The target was the dinitrogenase iron-molybdenum cofactor biosynthesis domain-containing protein from Fusobacterium.

Target sequence: MKKVVAFPTRDGVNIEKHFGHSDKFFICVIENGVVSAQGITEELEKAHGAAAKLLKEKDVNVVITGHIASTVFEAIKNNGAEIIFGAEGNIEDAIKAYIQGTIVCKGKEEYVHHYTDHSHGECCKAK

Starting nanobody, numbered sequentially along the chain: QVQLQESGGGLVQAGGSLRLSCAASGNPSGRRSLGWYRQAPGKEREFVAAIFLRGFTSYADSVKGRFTISRDNAKNTVYLQMNSLKPEDTAVYYCASPINGYWGQGTQVTVSS

Structure prediction before any mutation:
């Protein structure tokens, strides 16, 4: 069974706690429990939907992430990819956990977040 | 952009050993996760071995216990030590990062019986 797994990252080593803070992906191909390919993508284009577009172009079937905005989550689901929430820490450790079947998907309510289009991070100043 | 150059291929008797080298050059920030792949005549290219940035290694079942991948970060070089070679190991060996689309030109390994 072949899986193409992506992890949002900035440093290519660790999973970003929030998908939207990442500027690239670590991608690996897993076939029958063996990692047969791996790489780190170029930095994402600064355009709407760039992450989902890149993930589709790379034939990603599984995204393993921490927190994620609901709009991005839906775009990835529309690609037909599975999403595992609430992951953190080292990507290589997460790959081992995924292959061993010990990786745990946390709750959607806790890790998928809704944001308004006109929000720009001033919620502490909301009136 | 990354350029990859393989070396160390050649003709060897069955049971013998070879060490392949992959020198990575060009943009150092683009070189992250390199692996070895091989293609025998009339067959599809197949995975041989990979080494992750933090040292995790992965091997095809057909080479486990016989081949060892390693890396020298100071020289930006990845190695494949091939022991107990068999005629079925005959192939062109490529150093690559397939996700990024970087491939070397390959080095021929021929194992005679």
């Amino acid at each position: 069974m072949k899986k193409v797994v992506a992890f949002p990252t900035r440093d290519g080593v660790n999973i970003e706690k929030h998908f939207g803070h990442s500027d690239k992906f670590f991608i690996c191909v897993i076939e029958n429990g063996v990692v047969s390919a791996q790489g780190i993508t170029e930095e994402l284009e600064k355009a709407h939907g760039a992450a989902a577009k890149l993930l589709k172009e790379k034939d990603v079937n599984v995204v393993i992430t921490g927190h994620i905005a609901s709009t991005v989550f839906e775009a990835i689901k529309n690609n037909g990819a599975e999403i595992i929430f609430g992951a953190e820490g080292n990507i290589e450790d997460a790959i081992k956990a995924y292959i061993q079947g010990t990786i745990v998907c946390k709750g959607k309510e806790e890790y998928v977040h809704h944001y308004t289009d006109h929000s720009h991070g001033e919620c502490c100043k909301a009136k | 952009q990354v350029q990859l150059q393989e070396s160390g291929g050649g003709l060897v008797q069955a049971g013998g050993s070879l060490r392949l080298s992959c020198a990575a050059s060009g943009n150092p920030s683009g070189r992250r996760s390199l692996g070895w792949y091989r293609q025998a005549p009339g067959k599809e290219r197949e995975f041989v071995a990979a080494i992750f940035l933090r040292g995790f290694t992965s091997y095809a079942d057909s080479v486990k216990g016989r081949f060892t991948i390693s890396r020298d970060n100071a020289k930006n070089t990845v190695y494949l030590q091939m022991n107990s070679l068999k005629p079925e190991d005959t192939a062109v060996y490529y150093c690559a990062s397939p996700i990024n689309g970087y491939w070397g030109q390959g080095t021929q390994v021929t194992v005679s019986s």

None of these binders was made or assayed; their structures and binding effects are all predictions.

## Variant 1: Y59R/N100K

In the starting nanobody, the first parent sequence, Tyr59 in CDR2 grazed target Val34, and Asn100 in CDR3 hydrogen-bonded to the backbone of target Ile40. With Y59R/N100K, predicted binding was essentially unchanged. Arg59 remained peripheral, and Lys100 packed against Ile40. Binder Arg54 gained a salt bridge to target Glu92, perhaps offset by contacts lost at binder Ile51 and Phe52.

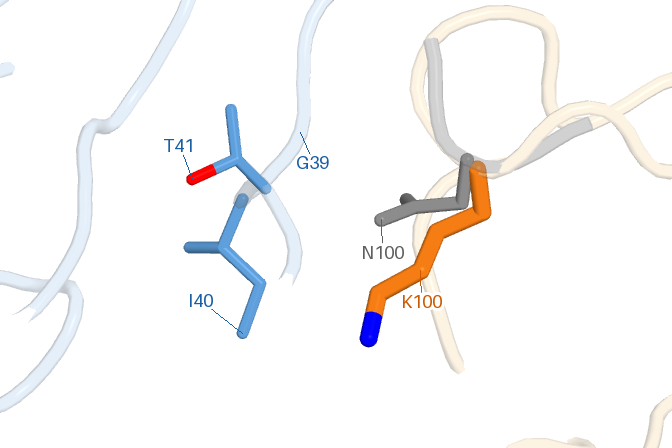
N100K beside target Gly39, Ile40 and Thr41, with the old side chain gray, the new one orange and target residues blue. These views use one predicted model apiece and draw its polar contacts as dashes; the description keeps to bonds found in a majority of the models.

## Variant 2: F52Y/Y59N

F52Y/Y59N altered the peripheral Tyr59 and binder Phe52, which lay against target Phe26, Val35, Gln38, Glu92 and Ile95. Predicted affinity stayed about level. The nanobody adopted a different pose, with Tyr52 touching target Phe26 and Ile40 and hydrogen-bonding to Gln38, apparently an even exchange.

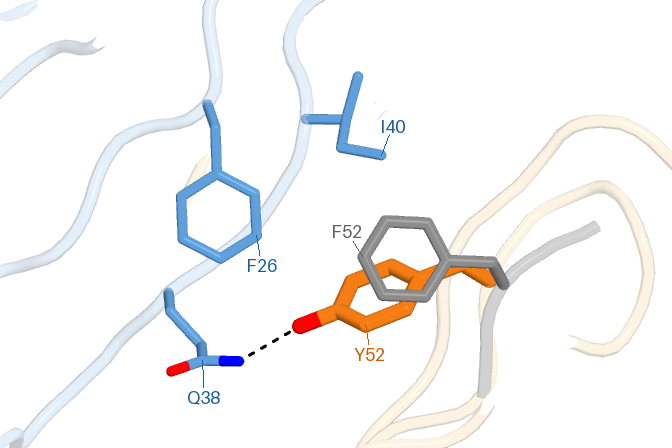
F52Y with target Phe26, Gln38 and Ile40, the old binder superimposed on the new pose.

## Variant 3: I51T

Binder Ile51 hydrogen-bonded through its backbone to target Gln38. I51T had no appreciable predicted effect. Threonine kept the bond, as suits an interaction made by the main chain.

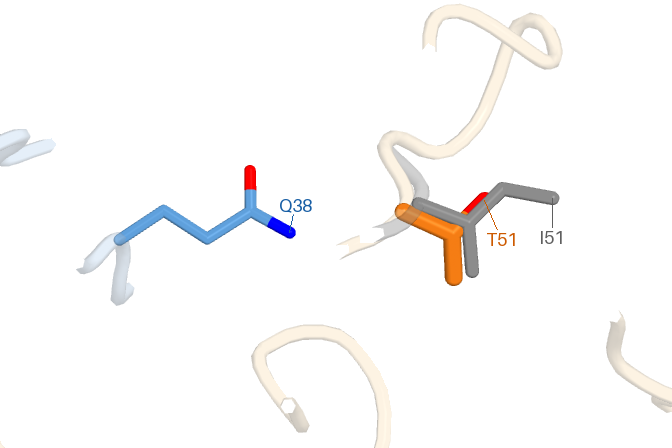
I51T beside target Gln38.

## Variant 4: S58M/Y59W

S58M/Y59W enlarged two CDR2 residues: Ser58, which touched target Val35 and hydrogen-bonded to its backbone, and Tyr59, near target Val34. Predicted affinity fell sharply. No reliable pose emerged, so loss of serine's bond and crowding were only possible explanations.

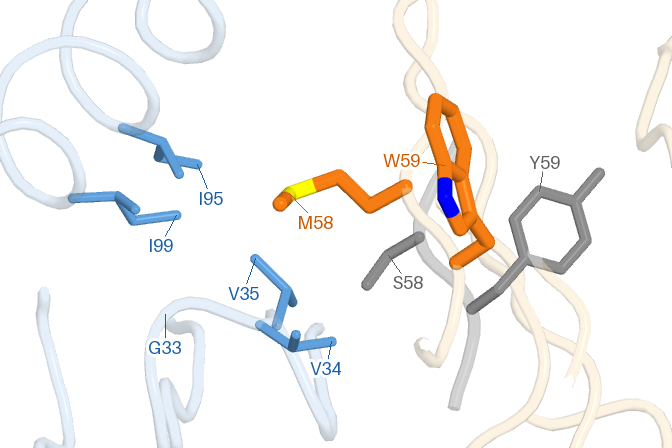
S58M/Y59W with target Gly33, Val34, Val35, Ile95 and Ile99.

## Variant 5: Y102R

Tyr102 in CDR3 only brushed target Glu42. After Y102R, predicted binding was much the same. Despite the nearby negative charge, arginine found no lasting partner, suggesting that this position contributed little.

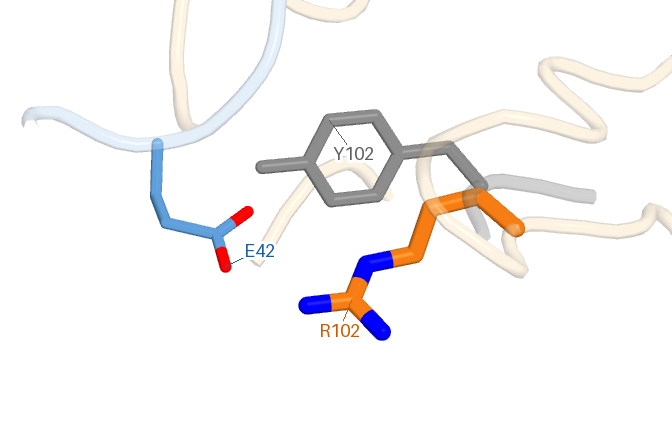
Y102R near target Glu42.

## Variant 6: F52T/R54T

F52T/R54T shortened binder Phe52, on the patch around target Val35, and binder Arg54, which contacted target Val13, Asn90 and Glu92. The predicted effect was strongly negative. The complex could not be modelled with confidence; two threonines may have covered too little surface.

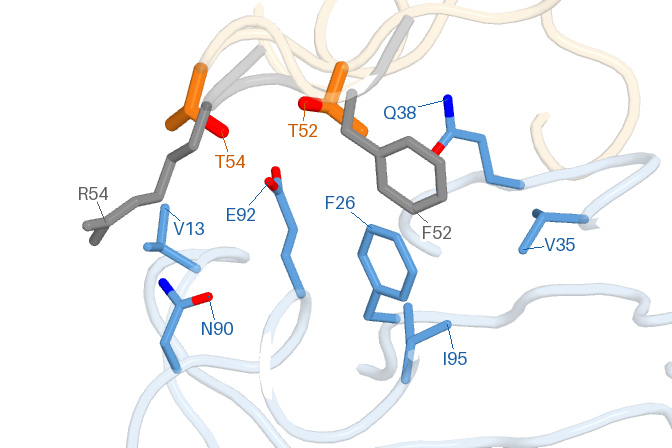
F52T/R54T overlaid on the parent pose, with target Val13, Phe26, Val35, Gln38, Asn90, Glu92 and Ile95.

## Variant 7: F52R/P98M

F52R/P98M replaced the same binder ring along with Pro98, which rested on target Ala37. Predicted binding was far weaker, with no dependable pose. A charge on a largely nonpolar patch, or loss of proline's rigidity in CDR3, could have been responsible.

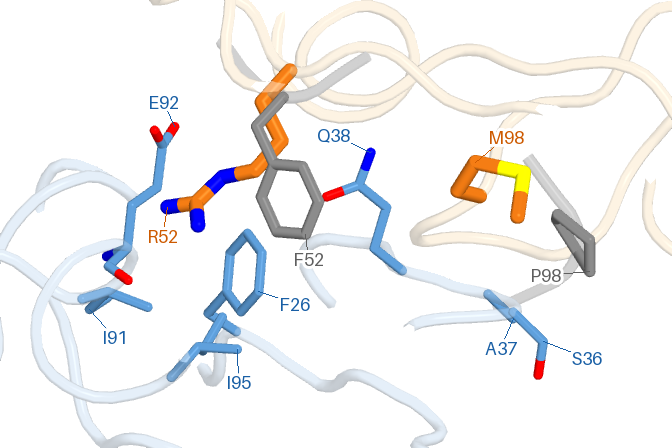
F52R/P98M overlaid on the parent pose, with target Phe26, Ser36, Ala37, Gln38, Ile91, Glu92 and Ile95.

## Variant 8: L34D/P98M

L34D/P98M changed binder Leu34, which scarcely reached target Gln38, and again removed the proline beside target Ala37. Predicted affinity was much lower, and the pose was uncertain. Aspartate may have disturbed the nanobody's core, although P98M, shared with the previous variant, might explain both results.

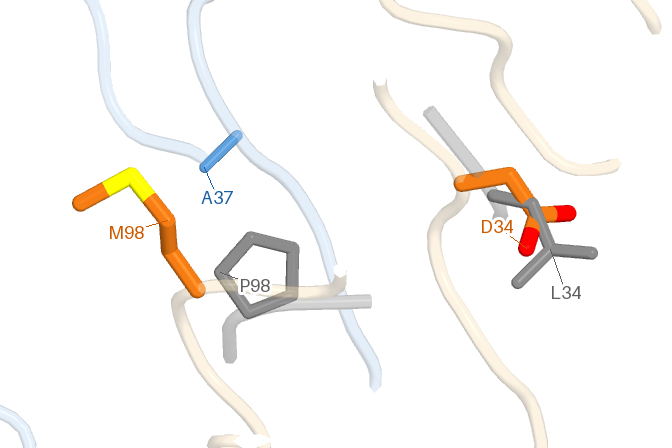
L34D/P98M with target Ala37.

## Variant 9: S33F/I99V

Ser33 in CDR1 touched only target Gln38, while Ile99 in CDR3 packed against target Ile27, Ala37, Gln38 and Gly39. With S33F/I99V, predicted affinity rose, and this became the parent sequence.

Phe33 spread across target Phe26, Gln38, Gly39 and Ile40, taking over the Phe26 contact from binder Phe52. Val99 kept isoleucine's packing but lost a backbone hydrogen bond to target Lys58. The ring's broader coverage was a plausible cause, though neither change was tried alone here.

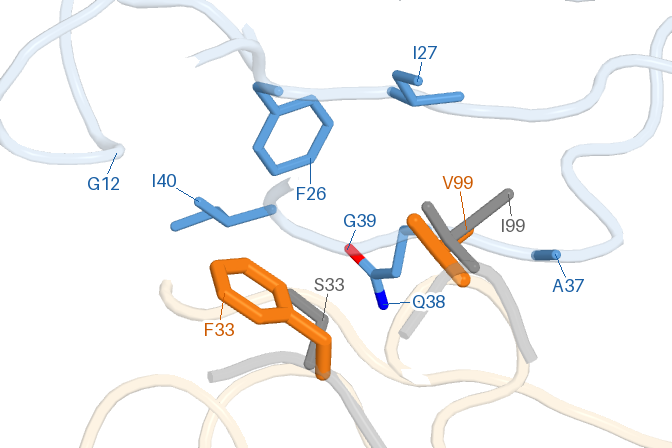
S33F/I99V with target Gly12, Phe26, Ile27, Ala37, Gln38, Gly39 and Ile40.

## Variant 10: S58N

S58N replaced the binder serine bonded to the backbone of target Val35. Predicted binding was greatly reduced. Asn58 lost that bond and merely skimmed target Val34 and Val35, while framework Phe47 lost its packing on Val35. Although asparagine is also polar, it was probably too long for a site suited to a short hydroxyl side chain.

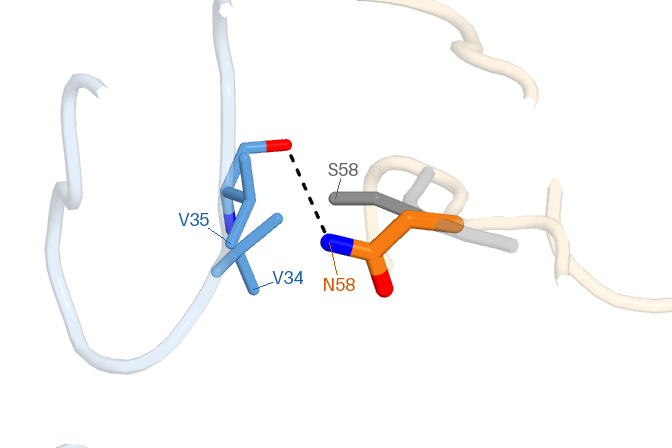
S58N beside target Val34 and Val35.

## Variant 11: F33K/R54K

F33K/R54K removed the binder ring covering target Phe26 and the arginine that now hydrogen-bonded to target Asn90 and paired with Asp93. Predicted affinity fell steeply, leaving no trustworthy pose. Lysine offers neither a flat aromatic face nor arginine's spread of hydrogen-bond donors, and either loss may have mattered.

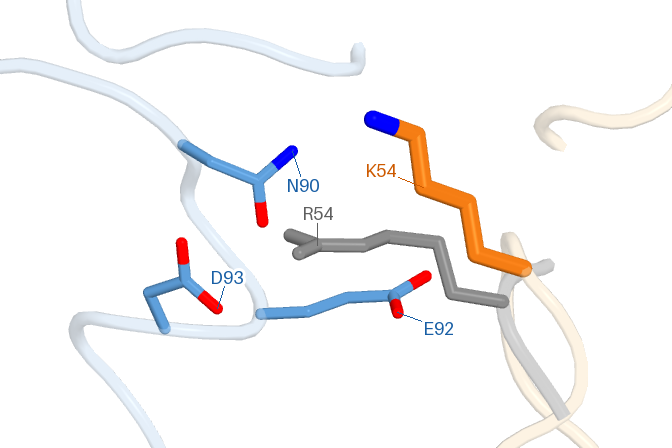
R54K overlaid on the parent pose, with target Asn90, Glu92 and Asp93.

## Variant 12: F52L/L53I

Binder Phe52 now touched target Val35, Gln38 and Glu92, and the backbone of binder Leu53 bonded to Glu92. The predicted effect of F52L/L53I was positive, and both changes were carried forward.

Leu52 kept the ring's partners, suggesting that aromaticity was dispensable, and Ile53 met target Val13 in place of the Glu92 bond. New hydrogen bonds joined binder Phe56 to target Glu92 and binder Ser97 to target Gln38, although Arg54 lost its salt bridge to target Asp93. Together, the changes may have seated the loops better.

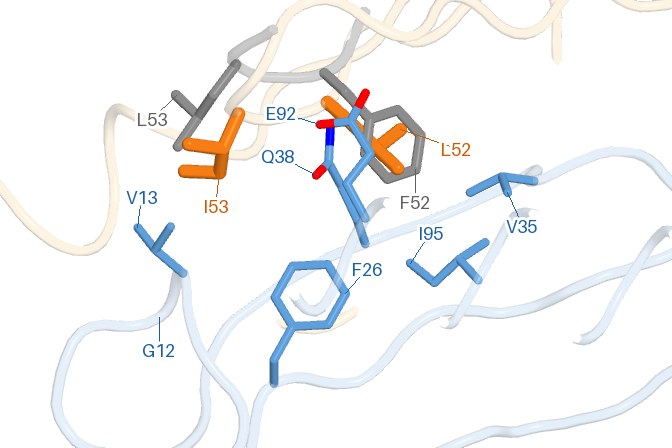
F52L/L53I with target Gly12, Val13, Phe26, Val35, Gln38, Glu92 and Ile95.

## Variant 13: I51F

Binder Ile51 still made its backbone bond to target Gln38. Predicted binding was stronger with I51F, which joined the parent sequence.

Phe51 itself made no persistent target contact. Instead, binder Ile53 took up a backbone bond to Gln38 and packed against target Phe26 and Gln38, while binder Leu52 and Arg54 gave up some contacts around target Glu92. The ring probably acted indirectly, by repositioning CDR2.

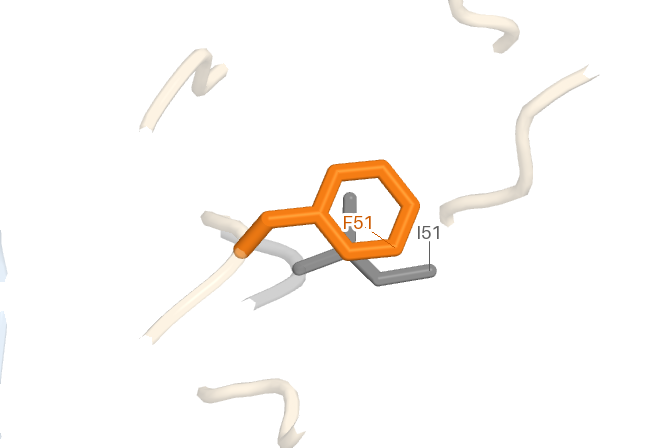
I51F, the old binder superimposed on the new pose, with no target residue near enough to draw.

## Variant 14: V99I

Binder Val99 lay against target Ile27, Gln38 and Gly39 and had regained the backbone bond to target Lys58. The reversion V99I left predicted affinity practically unchanged. Isoleucine made the same contacts, which hinted that S33F had supplied the gain in variant 9. Valine was retained.

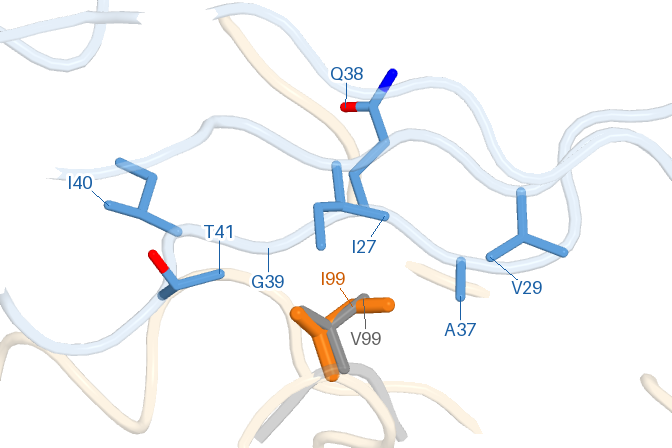
V99I with target Ile27, Val29, Ala37, Gln38, Gly39, Ile40 and Thr41.

## Variant 15: I53L/V99L

I53L/V99L replaced two beta-branched binder residues: Ile53, against target Phe26, Gln38 and Glu92, and Val99, against target Ile27, Gln38 and Gly39. Predicted binding was weaker. Leu53 kept its backbone bond but packed only against Phe26. Leu99 traded Gly39 for target Val29 and Ala37, and binder Pro98 lost its contact with Ala37. Leucine's more distant branch point may have unsettled the fit.

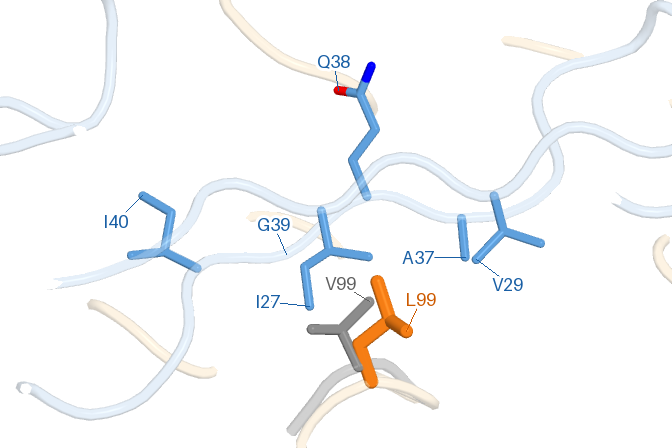
V99L with target Ile27, Val29, Ala37, Gln38, Gly39 and Ile40.

## Variant 16: I53L/Y59H

I53L/Y59H again changed the isoleucine on target Phe26, now with binder Tyr59 at the edge of target Val34. The predicted effect was roughly neutral. Leu53 held target Phe26, Glu92 and the bond to Gln38, and His59 stayed marginal, so little of importance seemed disturbed.

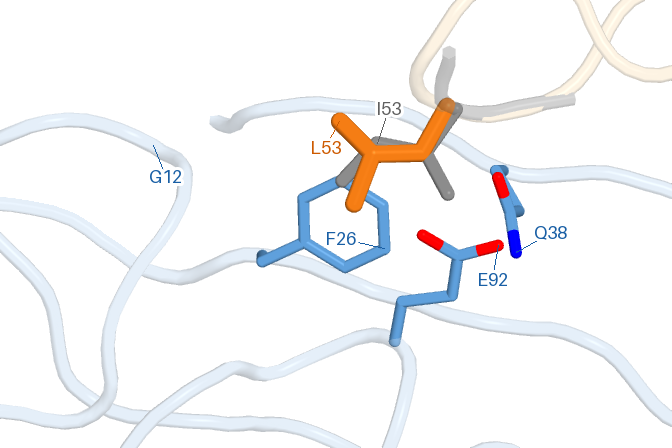
I53L with target Gly12, Phe26, Gln38 and Glu92.

## Variant 17: R32S/S58R

Binder Arg32 lightly touched target Ile40, and Ser58 still bonded to target Val35. With R32S/S58R, predicted affinity was lower. Ser32 had no stable contact, and Arg58 only grazed target Val34 and Val35. Loss of the Ser58 hydrogen bond was the likelier cause, given the result of S58N.

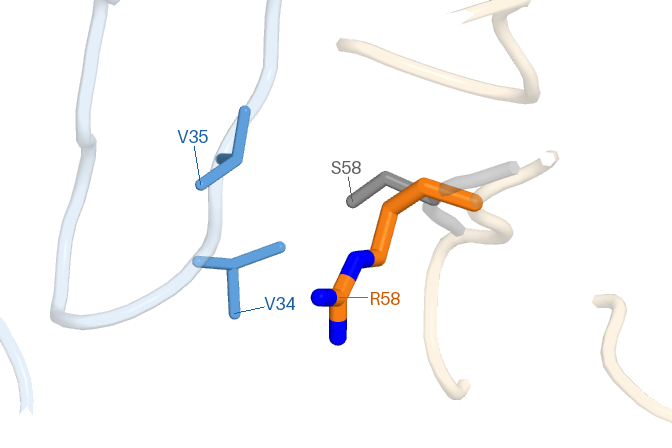
S58R beside target Val34 and Val35.

## Variant 18: I53L

I53L alone replaced the binder isoleucine lying against target Phe26, Gln38 and Glu92. Predicted binding was about the same. Leucine lost only the packing on Gln38 and kept the backbone bond. The decline in variant 15 therefore probably arose from V99L or from the combination.

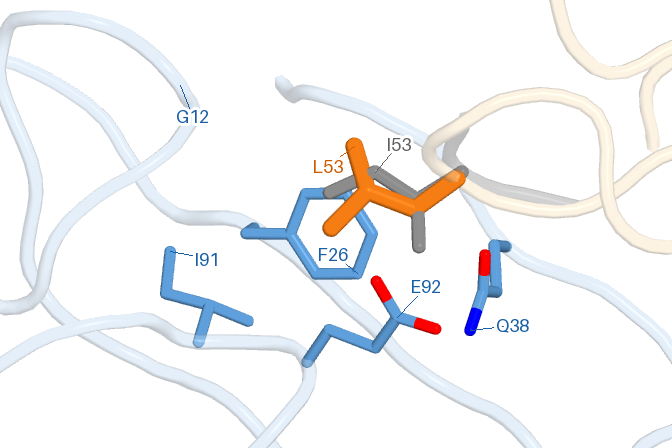
I53L with target Gly12, Phe26, Gln38, Ile91 and Glu92.

## The final design and the target's preferences

Variant 13 was the best overall. It carried S33F/I51F/F52L/L53I/I99V, its interface was modelled with confidence, and its predicted affinity was far higher than that of the starting nanobody.

Final sequence: QVQLQESGGGLVQAGGSLRLSCAASGNPSGRRFLGWYRQAPGKEREFVAAFLIRGFTSYADSVKGRFTISRDNAKNTVYLQMNSLKPEDTAVYYCASPVNGYWGQGTQVTVSS

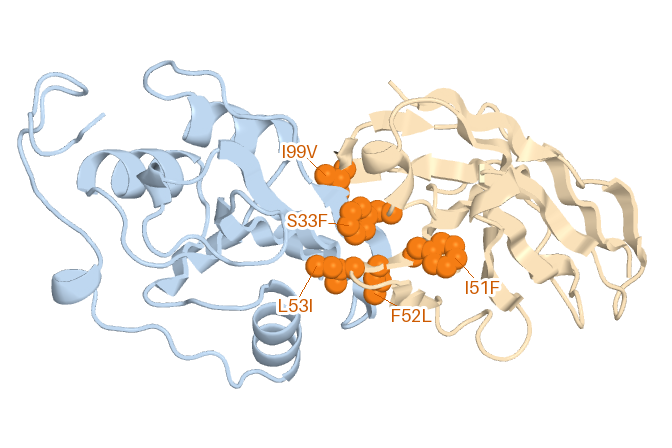
The final complex, with the target pale blue, the binder pale orange and side chains that differ from the start as orange spheres.

The predictions favor a binder that hydrogen-bonds to the target backbone from Val35 to Ile40, through binder Ser58, Tyr37 and Asn100, and covers the adjoining surface with nonpolar side chains. On the binder, that means an aromatic ring at 33 and isoleucine or leucine at 53 over target Phe26, Leu52 and Phe47 against target Val35, and valine or isoleucine at 99 against target Ile27. Phe51 appears to help indirectly, while Arg54 pairs with target Glu92.

Binder positions 59 and 102 seem to offer little. The predictions argue most clearly against enlarging Ser58. On the less certain evidence of paired changes, they also disfavor charge at 33, 34 or 52, threonines at 52 and 54 together, methionine in place of Pro98, and leucine at 99.